Designing a minibinder against a molybdopterin synthase sulfur carrier subunit

The surface covered by the binder ran across several strands of the target and their neighbouring loops, from the edge of a helix to the C-terminal tail. It offered hydrophobic side chains, exposed backbone and some charged groups. The target was the molybdopterin synthase sulfur carrier subunit from Nesterenkonia, and the binder was a 69-residue minibinder that met it with two helices.

Target sequence: MSEHETRAVTVRLYAAAAEAAGTHELTVAVDQHPLPLTQLLEELSGRSRELARVCGQSSCLVNGTRTRAEAGTVRPGDIVDVLPPFAGG

Starting binder sequence: HRRKIRQGKETIRVYRRFVKKNRREARRTGSREAIEDYREIRELLRDYLRKFRRYLRRVAALLADDDDD

The two are predicted to dock like this:
């Protein structure tokens, strides 16, 4: 049984972030909003050390717009894309 | 290095979709915010492509050392 909940943010994960999380998509509950993007990233980081490391190096897009962690907020219904940098020398 | 190339291509495809979406929005509205949003995502794609292409050249050089024809 799945609940369609408007009090959540959808997080899409790519490349190394998806590998670290074991999935390409997560939902994160947001009972109080707006939620600082840093707090959303902390929630993801708590899932594993590997995901924490990858998220710290990734670019975040909130509803398709580049959003810096220290300045951004998210609201229920937002979609966040986590895009790791290309790792290669 | 096949996995890394595949993941890179997937990520570039995602960036291209967002660049197109933001370009359409900037053209539709003409707003300073929308134009700046488009420019920022475009620069993210350009930076990603720069690193990806550098990696591809490195791989091609390694394969050329093994190819003696």
């Amino acid at each position: 049984m799945s609940e369609h909940e408007t009090r959540a943010v959808t997080v899409r994960l790519y490349a190394a972030a998806a590998e670290a999380a074991g999935t390409h998509e997560l939902t994160v509950a947001v009972d109080q909003h707006p939620l600082p993007l840093t707090q959303l990233l902390e929630e993801l980081s708590g899932r594993s050390r590997e995901l924490a490391r990858v998220c710290g190096q990734s670019s975040c897009l909130v509803n398709g717009t580049r959003t810096r962690a220290e300045a951004g907020t998210v609201r229920p219904g937002d979609i966040v894309d986590v895009l790791p940098p290309f790792a290669g020398g | 290095h096949r996995r890394k190339i595949r993941q890179g291509k997937e990520t570039i495809r995602v960036y291209r979709r967002f660049v197109k979406k933001n370009r359409r929005e900037a053209r539709r509205t003409g707003s300073r915010e929308a134009i700046e949003d488009y420019r920022e995502i475009r620069e993210l794609l350009r930076d990603y492509l720069r690193k990806f292409r550098r990696y591809l050249r490195r791989v091609a050089a390694l394969l050329a050392d093994d190819d003696d024809d």

All structures and changes in binding were computed from predicted interfaces, and none was measured. Each round made a mutation in the best binder so far, called the reference, and compared the variant with it. The starting design was the first reference.

1. In the model, Asp37→Tyr rendered the binder less sticky toward the target. Both side chains lay against target Thr65 from the binder's second helix, so the contacts did not explain the loss. The site may have preferred an acidic residue, or had little room for an aromatic ring. The aspartate stayed.

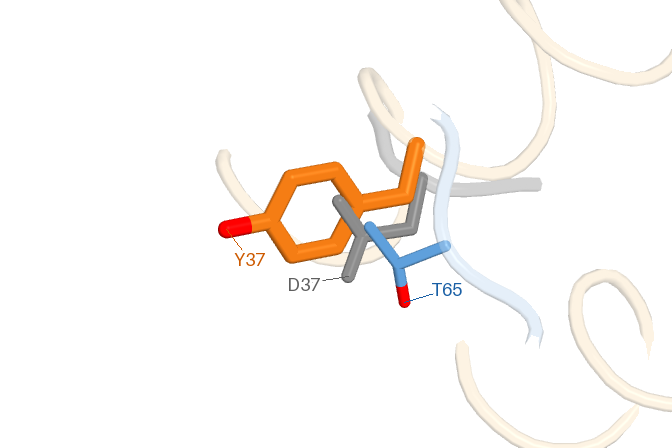
Asp37→Tyr beside target Thr65, with the old side chain in gray, the new one in orange and the target residue in blue. In every panel, a dashed line is a polar contact in that particular model; the text goes by what most predictions agree on, which may be fewer bonds.

2. The Tyr55→Leu variant's predicted affinity for the target decreased. Leucine, on the second helix, still met Phe86 in the target's tail, but perhaps matched its ring less well than tyrosine had. Elsewhere, binder Lys4 lost its hydrogen bond to the backbone of target Ala87, and binder Ile41 left target Leu61. New contacts from binder Phe18 and Lys21 evidently did not compensate, and the mutation was dropped.

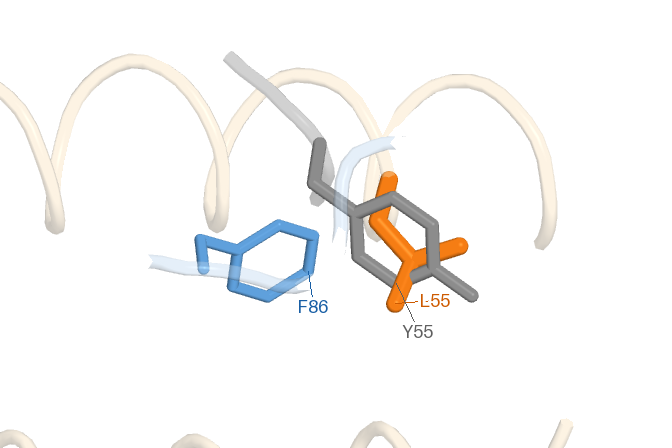
Tyr55→Leu shown with target Phe86.

3. The Asp37→Glu variant's affinity was predicted to stay about level with the reference. Glutamate kept the negative charge and the contact with target Thr65, although the bond from binder Lys4 to target Ala87 disappeared. Taken with the tyrosine result, this suggested that charge or slenderness mattered more here than exact length. The reference was unchanged.

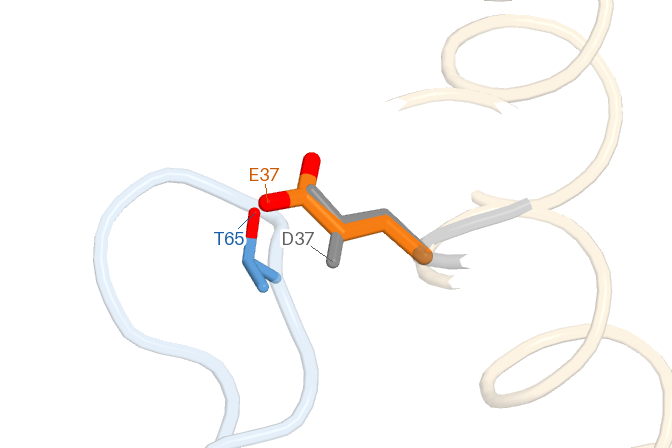
Asp37→Glu next to target Thr65.

4. Introduced into the reference, Phe18→Leu produced a loss in computed binding. From the first helix, phenylalanine had rested on target Leu61, Gly64 and Asp81, whereas leucine no longer reached Asp81. Binder Arg17 also came close to target Arg12, bringing positive charges together. That repulsion, or an awkward fit of the branched side chain, might have caused the loss. Leucine was not kept.

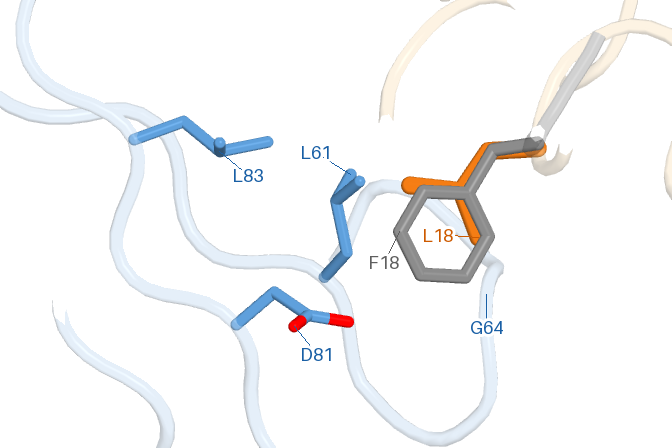
Phe18→Leu among target Leu61, Gly64, Asp81 and Leu83.

5. What Leu44→Ile produced was weaker predicted binding. Leucine on the second helix had nestled against target Ser59 and Arg66, which isoleucine only grazed. The two residues are isomers, but isoleucine branches nearer the backbone and probably placed less of its bulk against the target. Contacts gained by binder Tyr15, Phe18 and Lys21 did not rescue the variant, and it was set aside.

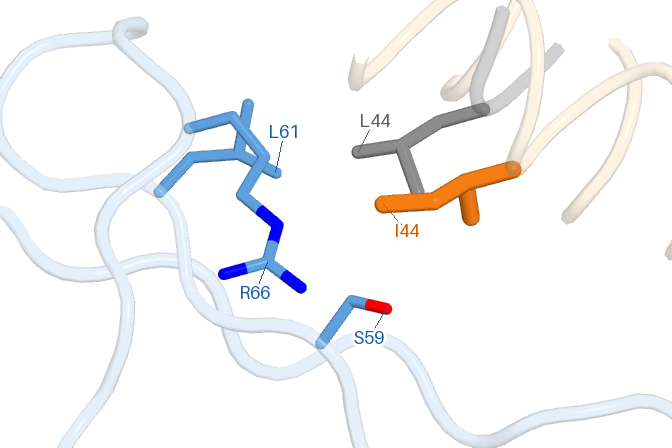
Leu44→Ile with target Ser59, Leu61 and Arg66.

6. Val14→Leu made the modelled binder far less sticky toward the target. Either residue sat against target Tyr14 from the first helix. With leucine, however, binder Asp37 lost touch with target Thr65, while binder Phe18 and Lys21 picked up target Leu83 and Gly64, respectively. One plausible reading was that the longer side chain crowded a close fit and disturbed packing farther away. Valine remained.

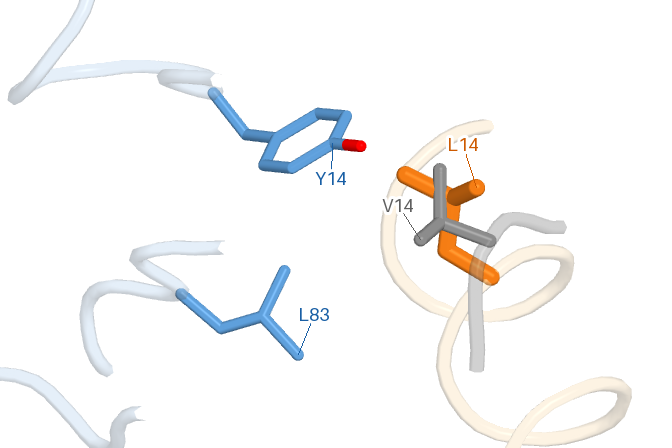
Val14→Leu alongside target Tyr14 and Leu83.

7. The Asn22→Ser variant's computed affinity decreased. Asparagine, on the first helix, had formed a hydrogen bond with the backbone of target Gly64. The shorter serine found no lasting partner, and binder Phe18 also came away from that glycine. Serine may simply have been too small to reach this target loop, and it was not adopted.

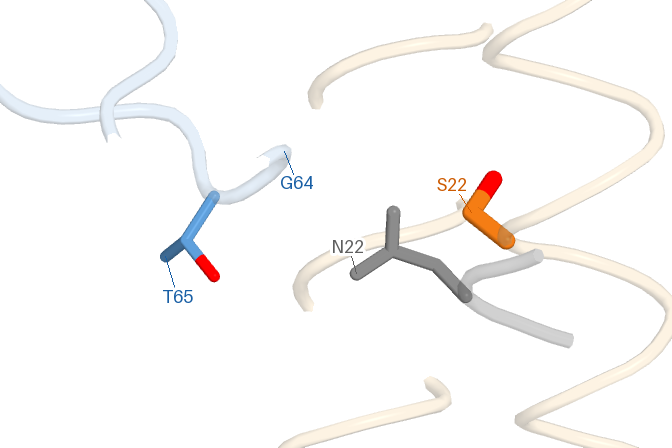
Asn22→Ser near target Gly64 and Thr65.

8. The Lys51→Pro variant's affinity was predicted to rise above the reference. Both residues touched target Phe86 from the second helix, and the contacts offered no explanation. Proline lacks a backbone amide hydrogen and usually strains a helix, so the benefit may have come from removing a long, charged side chain beside a hydrophobic ring. This variant became the reference.

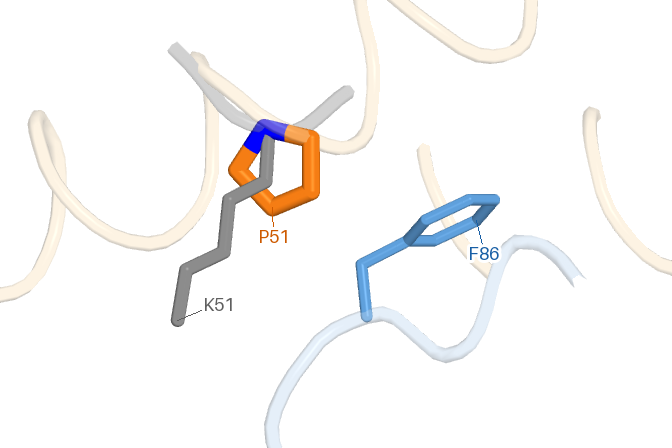
Lys51→Pro beside target Phe86.

9. Introduced into the new reference, Lys4→Ala produced no net change in predicted binding. Lysine, early in the first helix, had donated a hydrogen bond to the backbone of target Ala87, while alanine merely brushed target Phe86 and Gly88. Such a bond competes with water and restrains a flexible side chain, which could explain why it seemed dispensable. With nothing gained, lysine stayed.

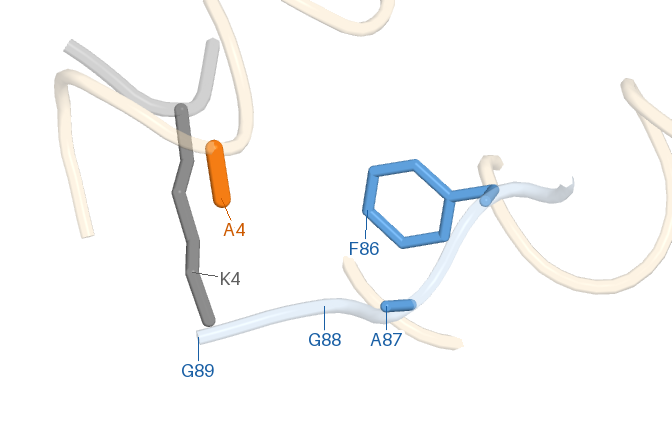
Lys4→Ala with target Phe86, Ala87, Gly88 and Gly89.

10. What Tyr48→Phe produced in the model was essentially unaltered binding. Phenylalanine lay against target Pro85 and Phe86 from the second helix, just as tyrosine had. Because the two differ only by a hydroxyl, that group appeared to contribute little. The reference kept its tyrosine.

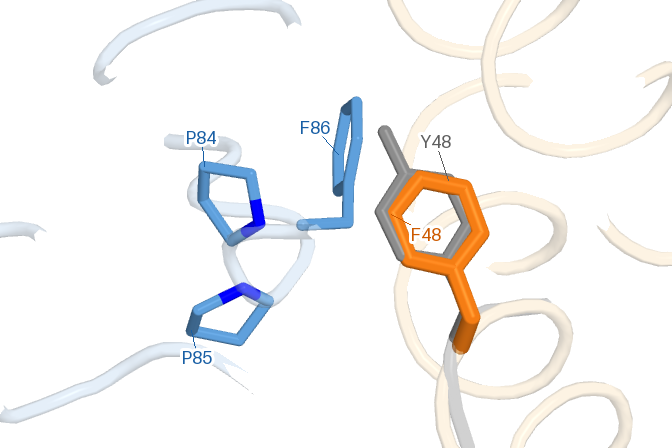
Tyr48→Phe next to target Pro84, Pro85 and Phe86.

11. Pro51→Ala left the binder, by prediction, no more or less sticky toward the target. Alanine preserved the contact with target Phe86. Since alanine favors helices and proline tends to disrupt them, the tie argued against a special backbone effect behind the gain in round 8. Proline was retained.

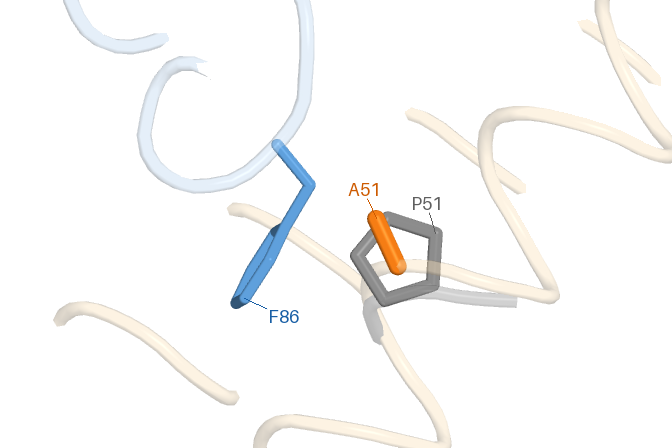
Pro51→Ala shown with target Phe86.

12. The Glu40→Arg variant's predicted affinity decreased sharply. In the reference, this second-helix glutamate leaned on target Arg66 and formed a salt bridge with target Arg68. Arginine lost the bridge and scarcely reached target Arg66. Reversing the charge probably turned attraction into repulsion at this basic loop, and the mutation was rejected.

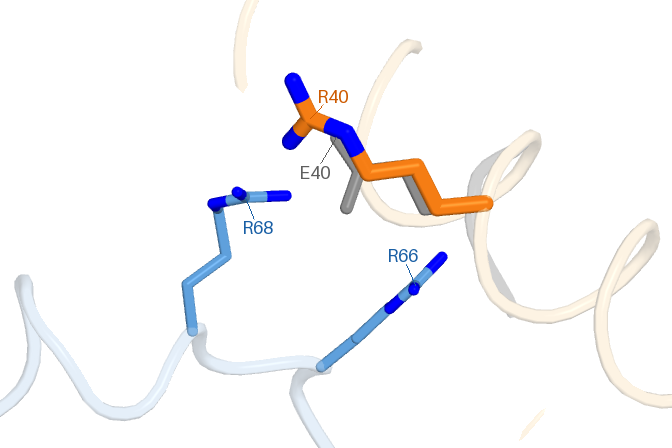
Glu40→Arg with target Arg66 and Arg68.

13. The Pro51→Val variant's affinity was expected to remain about level with the reference. Valine also rested on target Phe86. Proline, alanine and valine had now performed alike, supporting the inference that a compact, uncharged residue suited this position better than lysine. The reference again kept proline.

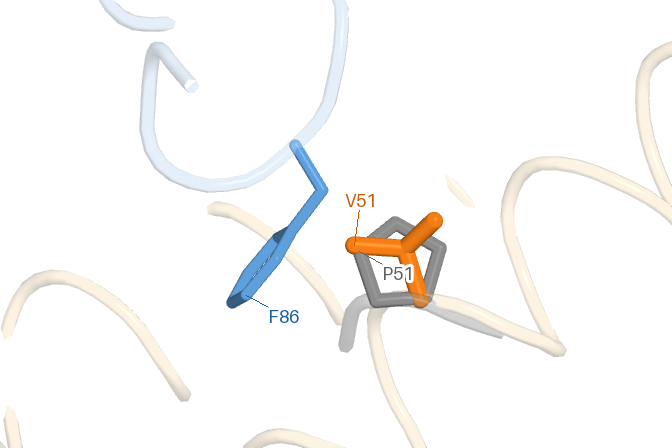
Pro51→Val alongside target Phe86.

14. Placed in the reference, Tyr48→Met produced a large loss in modelled binding. Methionine held on to target Phe86 but gave up target Pro85. Aromatic rings stack well on proline, and a flexible chain offers no comparable flat face. Given that phenylalanine had been tolerated, hydrophobicity alone seemed insufficient here. Methionine was discarded.

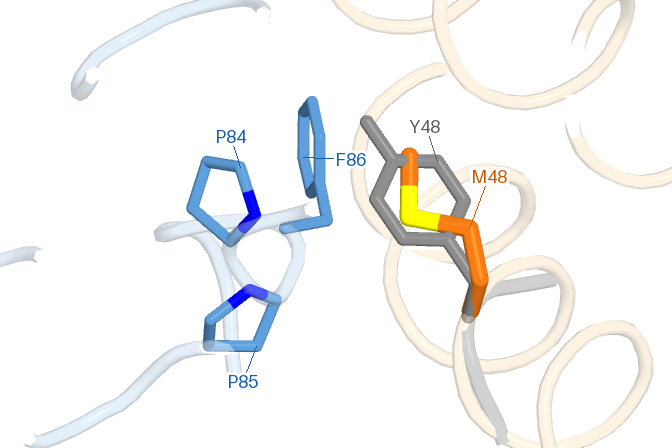
Tyr48→Met near target Pro84, Pro85 and Phe86.

15. What Arg3→Tyr produced was much the same predicted binding. Arginine, near the start of the first helix, had made a salt bridge with Glu19 on the target's helix. Tyrosine lay against the same glutamate and formed a hydrogen bond with it. Either the exchange was about even or the position contributed little, and arginine stayed.

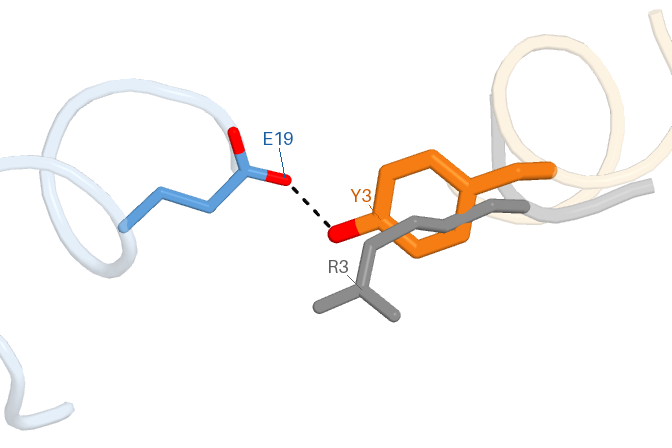
Arg3→Tyr beside target Glu19.

16. In the model, Asn22→Leu rendered the binder neither more nor less sticky. Leucine's side chain could not hydrogen-bond to the backbone of target Gly64, and it only skimmed that residue and target Thr65. Loss of the bond alone was therefore unlikely to explain the serine result. Leucine, closer to asparagine in size, may have filled space that serine left empty. The reference did not change.

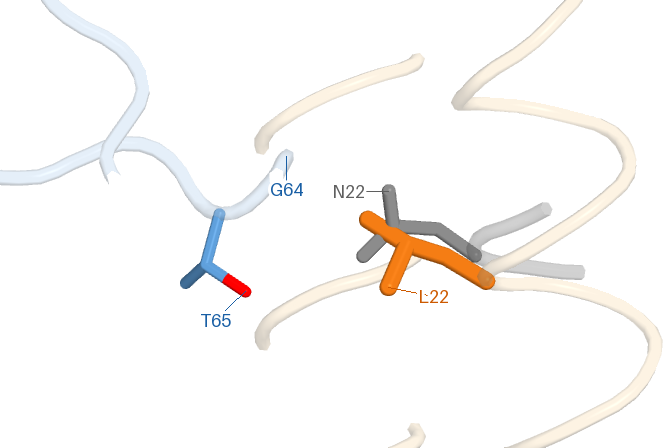
Asn22→Leu with target Gly64 and Thr65.

17. The Tyr48→Val variant's computed affinity fell. Valine made only glancing contact with target Pro85 and Phe86, again pointing to the value of a ring. Contacts along the first helix changed too: binder Tyr15 gained hydrogen bonds to the backbone of target Leu83 and Pro84, while binder Phe18 and Asn22 let go of target Gly64. Those new bonds might have made valine less costly than methionine, but tyrosine was kept.

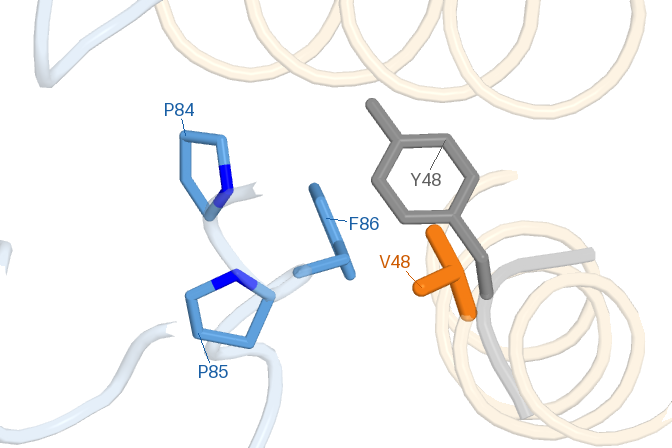
Tyr48→Val shown with target Pro84, Pro85 and Phe86.

18. The Tyr15→Ser variant's affinity was predicted to sink far below the reference. Tyrosine on the first helix had pressed against target Leu83, whereas serine only brushed target Tyr14, and the binder shifted on the target. Binder Phe18 lost target Leu61 and Gly64, and binder Asn22 lost its hydrogen bond to that glycine. New contacts arose at target Glu19 and His24. The large side chain had apparently helped to seat the whole helix, and it was retained.

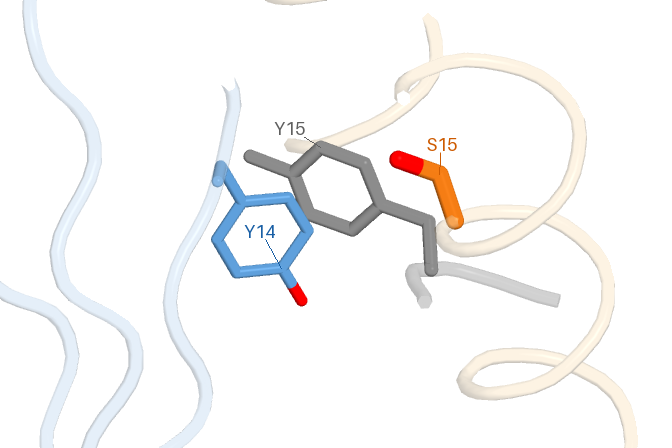
Tyr15→Ser near target Tyr14, with the old binder laid onto the new pose.

19. Introduced into the reference, Phe18→Ala produced a gain in predicted binding. Alanine kept the contact with target Gly64 and gave up target Leu61 and Asp81, while binder Val14 now reached target Leu83. A very small side chain may have let the first helix settle more closely. Leucine, on this reading, had given up some of the ring's contact while remaining too bulky to allow that settling. The alanine variant became the reference.

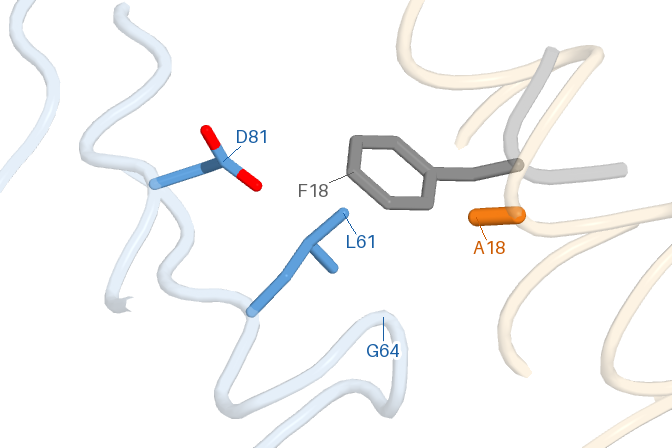
Phe18→Ala among target Leu61, Gly64 and Asp81.

The best design overall carried Phe18→Ala/Lys51→Pro. Its predicted binding was far better than that of the starting design, and its interface was modelled with confidence.

Final binder sequence: HRRKIRQGKETIRVYRRAVKKNRREARRTGSREAIEDYREIRELLRDYLRPFRRYLRRVAALLADDDDD

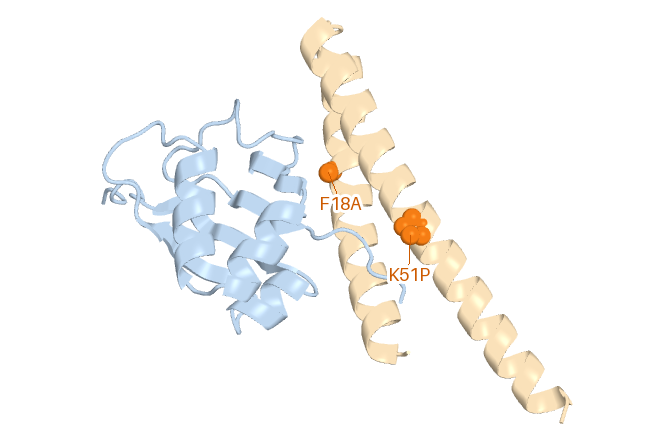
The final complex, with the target in pale blue, the binder in pale orange and the side chains from Phe18→Ala/Lys51→Pro as orange spheres.

Along the binder's first helix, the predictions favored a close fit to the target's strands and the adjoining loop. This meant a large ring at position 15 against target Leu83, a compact valine at 14 against target Tyr14 and Leu83, and a small alanine at 18 over target Gly64. Binder position 22 accepted a medium-sized residue, either asparagine or leucine. Binder positions 3 and 4 each tolerated the one replacement tried.

Along the second helix, the predictions favored acidic residues at 37 and especially at 40, facing the target loop that carried Thr65, Arg66 and Arg68, and they preferred leucine to isoleucine at binder position 44. The target's Pro85 and Phe86 were best matched by an aromatic ring at binder position 48, with a compact, uncharged residue at 51 and tyrosine at 55 also meeting target Phe86. Binder Gln7, Ile41 and Phe52 were among the interface residues never varied, so their preferences remained unknown.

The binder changes that the predictions most strongly disfavored were lengthening Val14, cutting Tyr15 down to serine, reversing the charge of Glu40 and replacing the ring of Tyr48 with a flexible chain. They favored keeping those side chains while trimming bulk over target Gly64 and avoiding lysine at binder position 51, beside target Phe86.